# Side-chain swaps in an antibody Fv against ribosomal protein bL21

The site on large ribosomal subunit protein bL21 from Thermosipho africanus poses a mixed chemical problem. Aromatic and aliphatic side chains lie along its strands, close to glutamates and a cluster of arginines. Covering such a surface takes water away from greasy and charged groups alike.

Target sequence: MYAIVESGGKQFRVEPGKVFFTERVVGKGEGEEVKLDKVLMVKTDDGKVLVGKPYLENVEIKGTIVEHGRARKVIVGKFRPRKNYRRIKGHRQWYTAIKVEEIQVK

Starting Fv: VH: QVELVQSGAEVKKPGESLKISCKGSGYIFTLPHWGWVRQAPGKGLEWMGIINLNDGYTRYSPSFQGQVTISADKSISTAYLQWSSLKASDTAMYYCATAFKYSITLRYWGQGTLVTVSS VL: DIALTQPASVSGSPGQSITISCTGTSSDFGDDNDLSWYQQHPGKAPKLMIYDVSYRASGVSNRFSGSKSGNTASLTISGLQAEDEADYYCSSDDGDLFTTVFGGGTKLTVL

A model of the two together, with the target as the first chain:
Amino acid sequence: MYAIVESGGKQFRVEPGKVFFTERVVGKGEGEEVKLDKVLMVKTDDGKVLVGKPYLENVEIKGTIVEHGRARKVIVGKFRPRKNYRRIKGHRQWYTAIKVEEIQVK
Amino acid sequence: QVELVQSGAEVKKPGESLKISCKGSGYIFTLPHWGWVRQAPGKGLEWMGIINLNDGYTRYSPSFQGQVTISADKSISTAYLQWSSLKASDTAMYYCATAFKYSITLRYWGQGTLVTVSS
Amino acid sequence: DIALTQPASVSGSPGQSITISCTGTSSDFGDDNDLSWYQQHPGKAPKLMIYDVSYRASGVSNRFSGSKSGNTASLTISGLQAEDEADYYCSSDDGDLFTTVFGGGTKLTVL
Repeated sequence: MYAIVESGGKQFRVEPGKVFFTERVVGKGEGEEVKLDKVLMVKTDDGKVLVGKPYLENVEIKGTIVEHGRARKVIVGKFRPRKNYRRIKGHRQWYTAIKVEEIQVK
Repeated sequence: QVELVQSGAEVKKPGESLKISCKGSGYIFTLPHWGWVRQAPGKGLEWMGIINLNDGYTRYSPSFQGQVTISADKSISTAYLQWSSLKASDTAMYYCATAFKYSITLRYWGQGTLVTVSS
Repeated sequence: DIALTQPASVSGSPGQSITISCTGTSSDFGDDNDLSWYQQHPGKAPKLMIYDVSYRASGVSNRFSGSKSGNTASLTISGLQAEDEADYYCSSDDGDLFTTVFGGGTKLTVL
């Protein structure tokens, strides 16, 4: 089972037990629950696809905040020279990491 | 409930090889950065290096470059720290620790592996 | 490269507030550096307390707070308790994406 949610104006694929990284969530600390209420789509375990217009009202997704932070550039591949990256830290975007606990279809 | 379990204590002689391990469980898929930290008896923490378990990218502290090998087996969620020839000065506690995708902040720590190197 | 300087020891009485400092030794230690604090009890692994200067990790008491002004970061423990007696390490990236440095550590004694 997975869902597509809108968070911070972007779309994310979310699955129970997995963590996704979204725009900053203000006013909540680590361990606090968040509700993802902008659910665009759910694919159920039996293969049904539910699509919202734009949002599904019968779906509840709960998550837990596991980190707030400022993103660093993700290194892809093995040939990024150390010297070339020493000063990349000058522009960083805030994020919140959320562990998806459950997806309930009501 | 991320858990890191390290291999057991080792008693070795100078010149011997050694490979110690750190195995993770829980939602570790999102914790790809695995670091090793040394603590000599009565001393502070020293960062040794880091590996990304997903792509194998490895970075060493200048103090440890060429002194140890950091490696991983992604299929069993395990990182390794290895010496080809131990010295008495390698006697220390060795910790593994993990960080989330966009961070190098060491969030979850193993219990440590004590390595004693003496005649 | 960044070096982090901490006092070797700090002491306080139960109920007091204490502050542990962590000072970077060069102009490279600035607002873009991710600064964290770790607590280590004797014989135990370090525990992440504070990250990115002021965020508390999950399960850390709100008696612990972090701040930074200029090139000096501070860990403040209010309402000091016996179990706070431990070693405390600050840590920061050194301007590299994946390179980290630890401070020398501060032993906190609760009198």

All structures and outcomes here come from computation, and none is measured in an experiment. Binder residues carry the label HC (heavy chain) or LC (light chain), and numbering runs sequentially along each chain. Each candidate is built on, and compared with, the working design, the best so far.

## 1. HC Phe100Lys

HC Phe100, in CDR-H3, rests against target Phe21, Val66 and Glu67. If lysine takes its place, the working design is predicted to remain the better binder. The variant has no reliable pose, but a charge probably suits this largely nonpolar patch poorly.

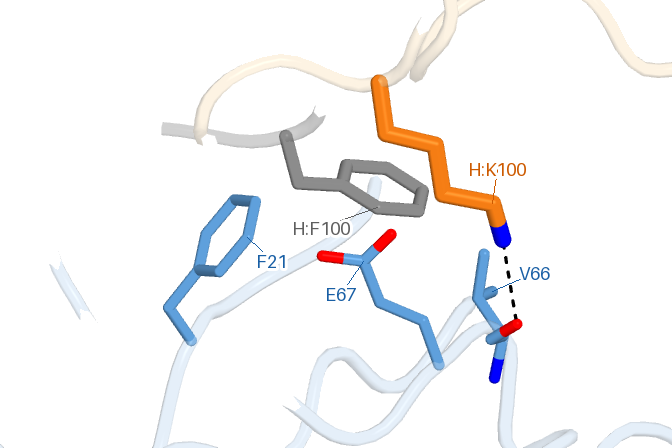
HC Phe100Lys, with the old side chain gray, the new one orange, and target Phe21, Val66 and Glu67 blue. Only one of the repeated predictions is pictured each time, with dashes for its possible hydrogen bonds; only those that persist from model to model count as bonds in the text.

## 2. HC Phe100Asp/LC Asp96Gly

The same ring becomes aspartate, while LC Asp96 in CDR-L3, which grazes target Arg86, becomes glycine. The modelled interface is plausibly less stable, and the pair is dropped. No dependable pose emerges. A carboxylate beside target Glu67 could be repelled, though the swaps cannot be judged separately.

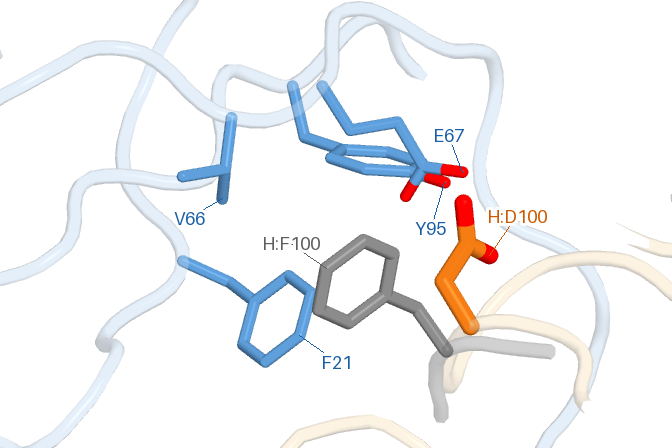
HC Phe100Asp, laid onto the working design's pose, with target Phe21, Val66, Glu67 and Tyr95.

## 3. HC Ser103Tyr

HC Ser103 in CDR-H3 only brushes target Glu67 and Tyr95. The tyrosine variant is expected to associate less readily than the working design, so serine stays. Its placement is uncertain, and there may be too little room for a ring.

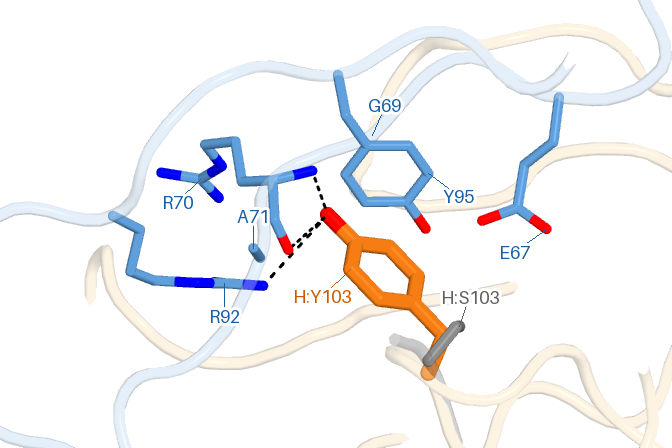
HC Ser103Tyr among target Glu67, Arg70, Arg92 and Tyr95.

## 4. HC Arg107Ser

HC Arg107 in CDR-H3 forms salt bridges with target Glu30 and Glu67. Predicted affinity for the serine variant goes down, and arginine is kept. The new contacts are unresolved, but a short, neutral side chain presumably cannot replace that charge pairing.

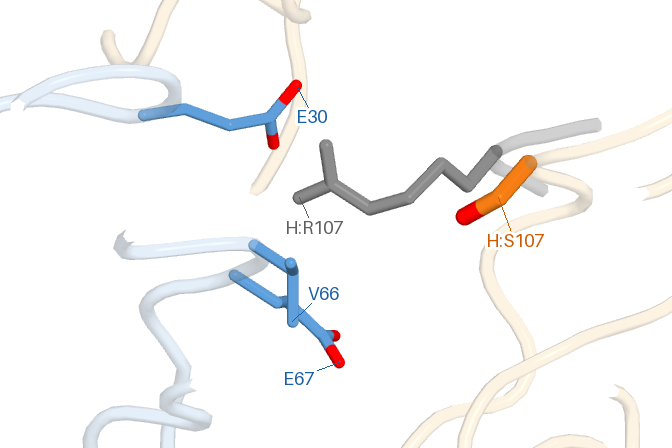
HC Arg107Ser beside target Glu30, Val66 and Glu67.

## 5. HC Phe100Leu

Here leucine replaces the ring lying on target Phe21, Val66 and Glu67. Computed binding is diminished, and phenylalanine remains. No trustworthy pose is available. Since leucine is also nonpolar, the ring's size or flat face probably matters beyond its greasiness.

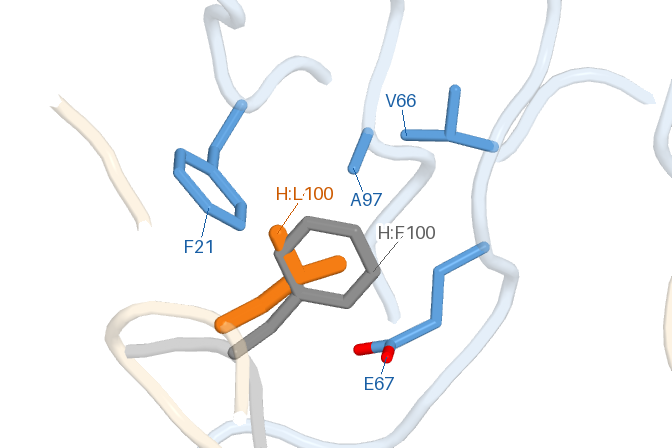
HC Phe100Leu with target Phe21, Val66, Glu67 and Ala97.

## 6. LC Ser58Trp

LC Ser58 in CDR-L2 hydrogen-bonds through its backbone to target Glu30. If tryptophan goes in, the working design is predicted to be outperformed, so this candidate succeeds it. The backbone bond survives, and the indole lies against target Glu30, Gly31 and Thr64. The added packing likely explains the gain.

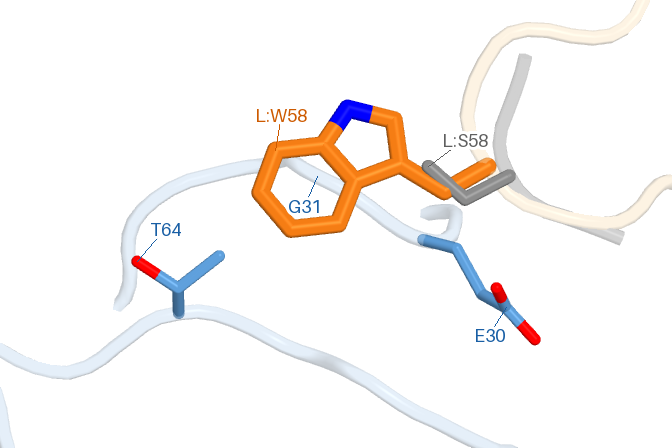
LC Ser58Trp beside target Glu30, Gly31 and Thr64.

## 7. HC Arg107Tyr/LC Trp58Gly

HC Arg107 pairs with target Glu30 and Glu67 and bonds to the Val66 backbone, while LC Trp58 covers target Glu30, Gly31 and Thr64. With tyrosine and glycine, the modelled interface is plausibly far less stable, and neither is kept. The variant cannot be placed reliably. Losing charge pairing and indole packing together is the likely cost.

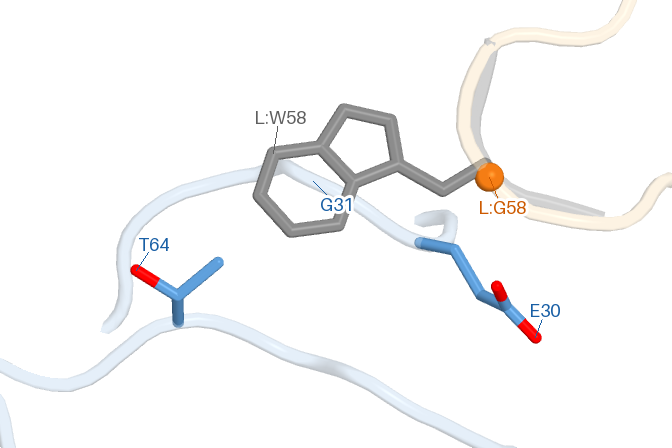
LC Trp58Gly, laid onto the working design's pose, with target Glu30, Gly31 and Thr64.

## 8. HC Asn52Asp

HC Asn52 in CDR-H2 has no lasting contact with the target. The aspartate variant is expected to associate more readily and becomes the working design. HC Asp52 forms a salt bridge with target Lys78, which HC Tyr57 now also touches, while LC Leu97 leaves target Arg72. Adding a complementary charge with little change in shape probably accounts for the improvement.

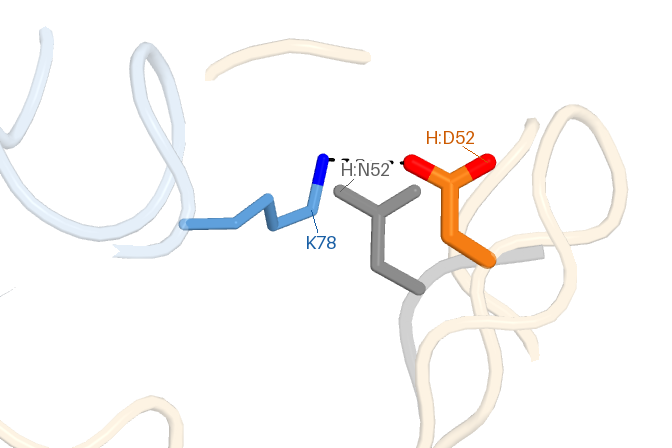
HC Asn52Asp near target Lys78.

## 9. HC Thr30Val/LC Asp52Ile

HC Thr30 in CDR-H1 sits against target Val19, and LC Asp52 in CDR-L2 forms a salt bridge with target Arg70. Predicted affinity for the double swap goes up, and both changes carry forward.

HC Val30 reaches target Phe21 as well as Val19, and LC Ile52 meets target Gly69 and Trp94. The pose shifts, losing the HC Arg107 bridge to target Glu67, HC Tyr57 packing on target Lys78, and an LC Asp32 backbone bond to target Arg72. Nonpolar contact may outweigh these losses, but neither swap can take the credit alone.

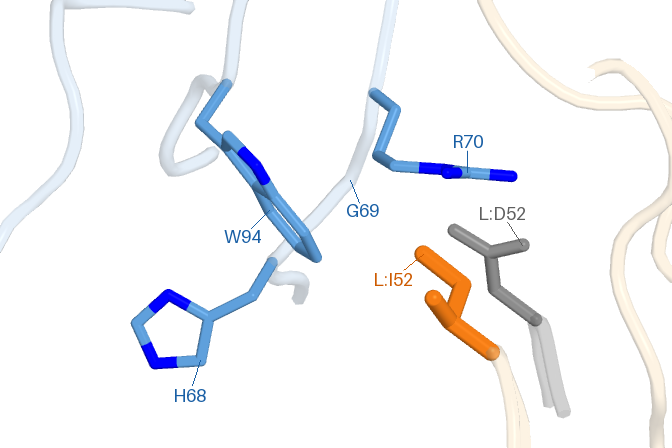
LC Asp52Ile with target His68, Gly69, Arg70 and Trp94.

## 10. HC Tyr102Met

Here methionine replaces HC Tyr102 of CDR-H3, which nestles against target Phe21, Ala71 and Tyr95. Computed binding is diminished, so tyrosine stays. Methionine touches the same residues, although LC Asp96 loses a salt bridge with target Arg72. The local contacts do not explain the result, but a rigid ring may fit better.

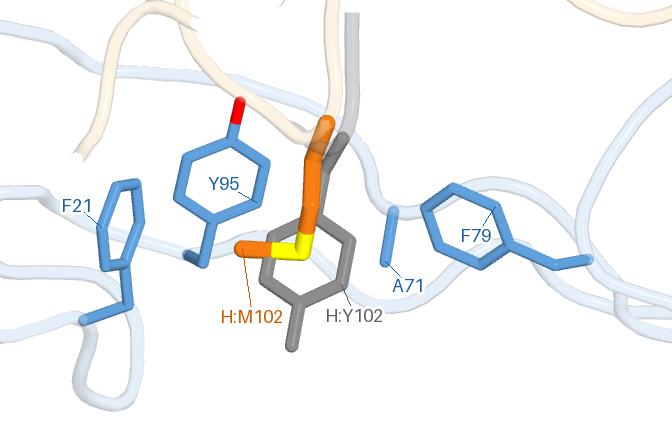
HC Tyr102Met among target Phe21, Ala71, Phe79 and Tyr95.

## 11. LC Ile52Tyr

LC Ile52 lies against target Gly69 and Trp94. If it becomes tyrosine, the working design is predicted to stay the better binder by far.

Tyrosine contacts target His68, Gly69 and Arg70, hydrogen-bonding to the Arg70 backbone and to Arg92. The pose moves and salt bridges form elsewhere, but LC Asp34 loses its bridges to target Arg70 and Arg92, and LC Asp31 its backbone bond to target Arg70. The larger ring seems to displace interactions worth more than those it brings.

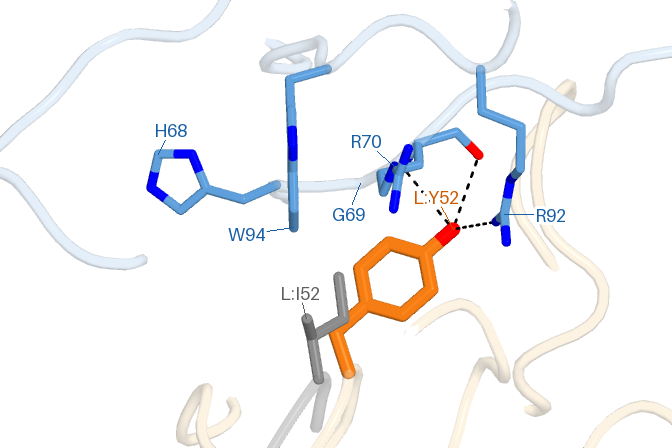
LC Ile52Tyr with target His68, Gly69, Arg70, Arg92 and Trp94.

## 12. HC Arg107Lys/LC Trp58Ser

HC Arg107 now pairs with target Glu30 and leans on Glu67, while LC Trp58 covers target Gly31, Thr64 and Val66. After both swaps, the modelled interface is plausibly far less stable, and the working design stands.

In a shifted pose, lysine keeps the salt bridge to target Glu30 and serine keeps the backbone bond to it. The indole's packing is gone, as is the LC Asp96 bridge to target Arg72. Preserving charge and backbone bonding appears insufficient, though each swap's share is unknown.

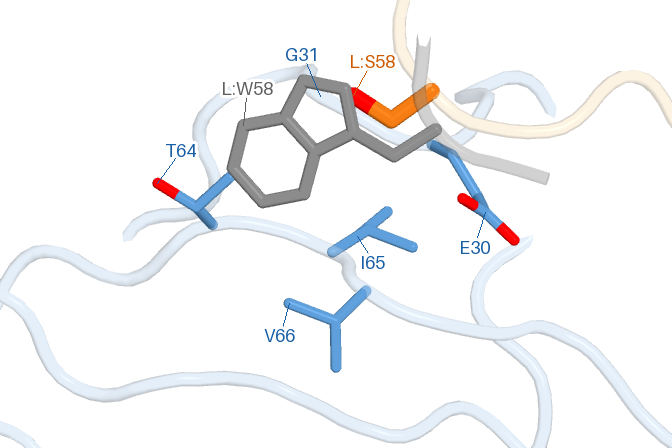
LC Trp58Ser beside target Glu30, Gly31, Thr64 and Val66.

## 13. HC Tyr57Gly/LC Asp34Glu

HC Tyr57 in CDR-H2 now rests on target Arg82, and LC Asp34 in CDR-L1 bridges target Arg70 and Arg92. The variant is expected to associate less readily and is set aside. Glycine makes no lasting contact, and glutamate only skims the arginines as the pose shifts. The longer acid may misplace its charge, although the missing ring could also be responsible.

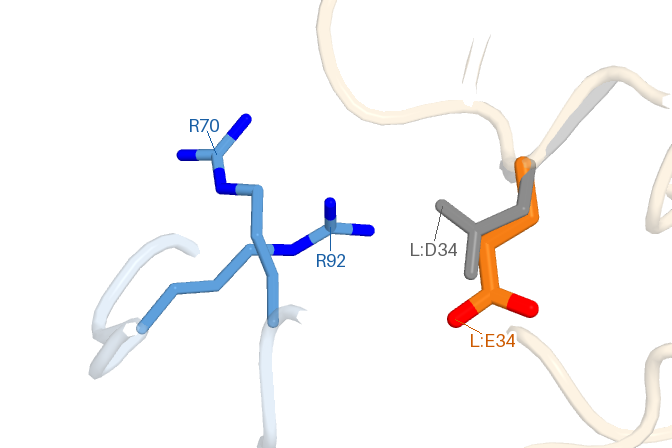
LC Asp34Glu near target Arg70 and Arg92.

## 14. LC Leu97Lys

LC Leu97 in CDR-L3 makes only glancing contact with target Arg87. Predicted affinity for the lysine variant stays about the same, and leucine is retained. Lysine finds no steady partner, so it probably faces solvent.

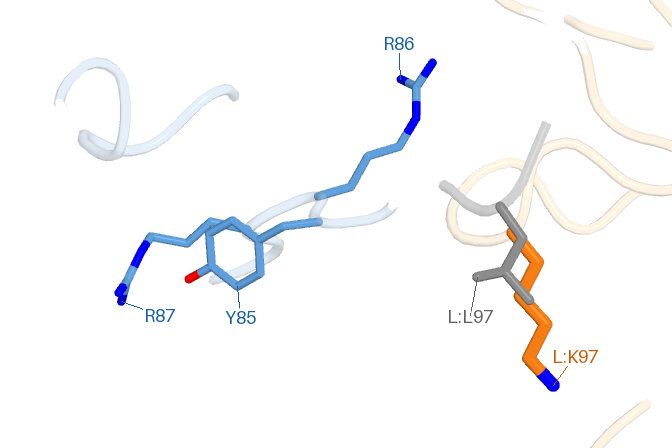
LC Leu97Lys near target Tyr85, Arg86 and Arg87.

## 15. LC Asp31Phe

Here phenylalanine replaces LC Asp31 of CDR-L1, whose backbone hydrogen-bonds to target Arg70. Computed binding is diminished, and aspartate stays. The pose shifts, the bond disappears, and the ring hardly reaches that arginine. Target Arg72 trades LC Asp96 for LC Asp93 and LC Leu97. A bulky, neutral residue may unsettle this acidic loop.

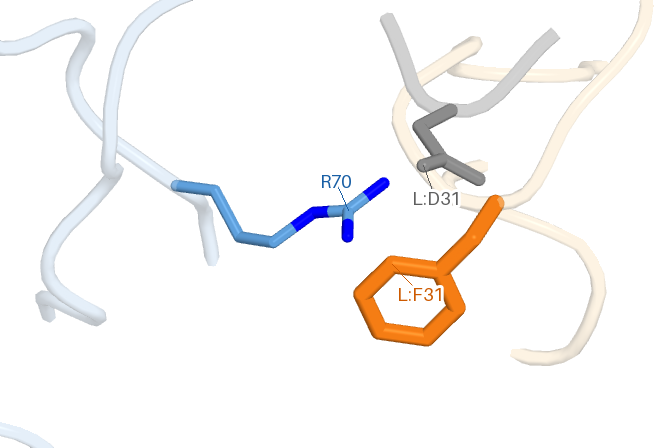
LC Asp31Phe beside target Arg70.

## 16. HC Phe100Arg/LC Asn33Glu

HC Phe100 still covers target Phe21, Val66 and Glu67, while LC Asn33 in CDR-L1 grazes target Arg70. If both swaps go ahead, the working design is predicted to remain much the better binder. No credible pose results. Losing the ring fits the earlier setbacks at HC 100, but the glutamate's contribution is unknown.

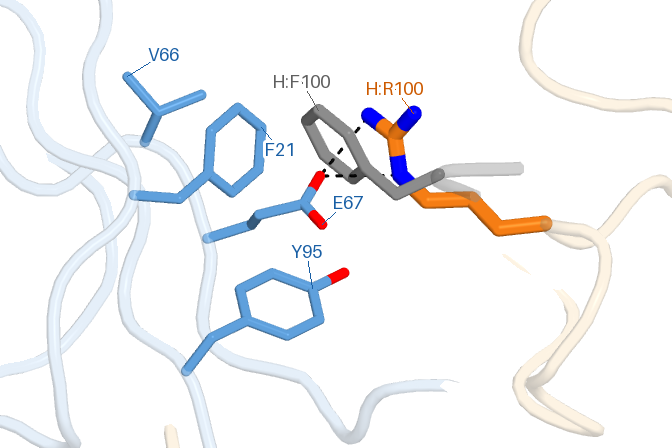
HC Phe100Arg with target Phe21, Val66, Glu67 and Tyr95.

## 17. LC Tyr55Leu/LC Gly95Ile

LC Tyr55 in CDR-L2 hydrogen-bonds to target Arg24 and lies against His68 and Trp94, while LC Gly95 in CDR-L3 has no steady contact. After both swaps, the modelled interface is plausibly more stable, and the pair is adopted.

Leucine keeps only the contact with target Trp94, isoleucine brushes target Arg92, and LC Asp32 gains a salt bridge with target Arg72. The direct contacts do not explain the gain, which may come from a small adjustment of neighboring loops.

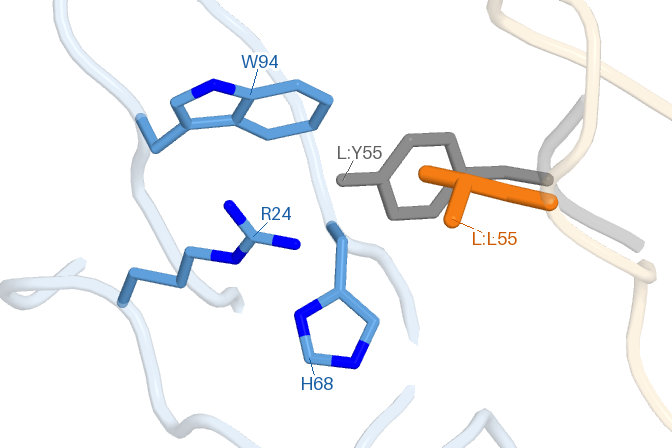
LC Tyr55Leu with target Arg24, His68 and Trp94.

## The resulting design

Candidate 17 is the best overall and is predicted to bind far better than the start. It carries HC Thr30Val/Asn52Asp and LC Asp52Ile/Tyr55Leu/Ser58Trp/Gly95Ile.

Final Fv: VH: QVELVQSGAEVKKPGESLKISCKGSGYIFVLPHWGWVRQAPGKGLEWMGIIDLNDGYTRYSPSFQGQVTISADKSISTAYLQWSSLKASDTAMYYCATAFKYSITLRYWGQGTLVTVSS VL: DIALTQPASVSGSPGQSITISCTGTSSDFGDDNDLSWYQQHPGKAPKLMIYIVSLRAWGVSNRFSGSKSGNTASLTISGLQAEDEADYYCSSDDIDLFTTVFGGGTKLTVL

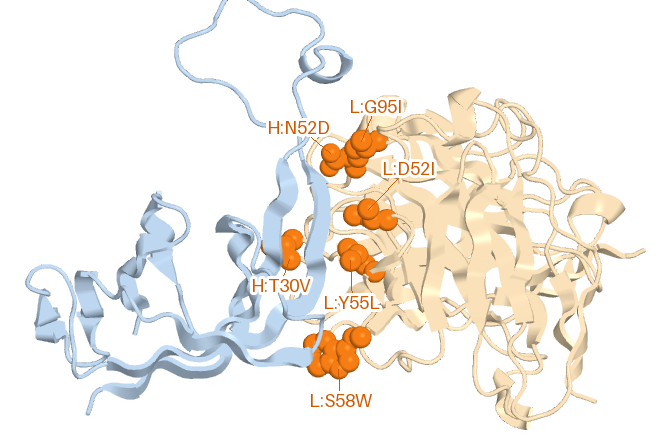
The whole final complex, with the target pale blue, the binder pale orange, and side chains that differ from the start as orange spheres.

## What this target wants from a binder

The predictions favor aromatic rings at HC 100 and HC 102 around target Phe21, and tryptophan at LC 58 over target Gly31, Thr64 and Val66. They also favor aliphatic residues at HC 30, beside target Val19, and at LC 52 and LC 55, beside target Trp94, although these, like LC Ile95, enter only through paired swaps.

Among charges, they favor arginine at HC 107 facing target Glu30, and aspartate at HC 52 facing a basic partner (first target Lys78, finally Arg86). Aspartates at LC 32, LC 34 and LC 96 engage the cluster of target Arg70, Arg72 and Arg92.

They disfavor charge or leucine at HC 100, methionine at HC 102, serine at HC 107, and bulky rings at HC 103, LC 31 and LC 52. Extra contacts appear to help most when they leave the light chain's hold on the arginine cluster largely intact.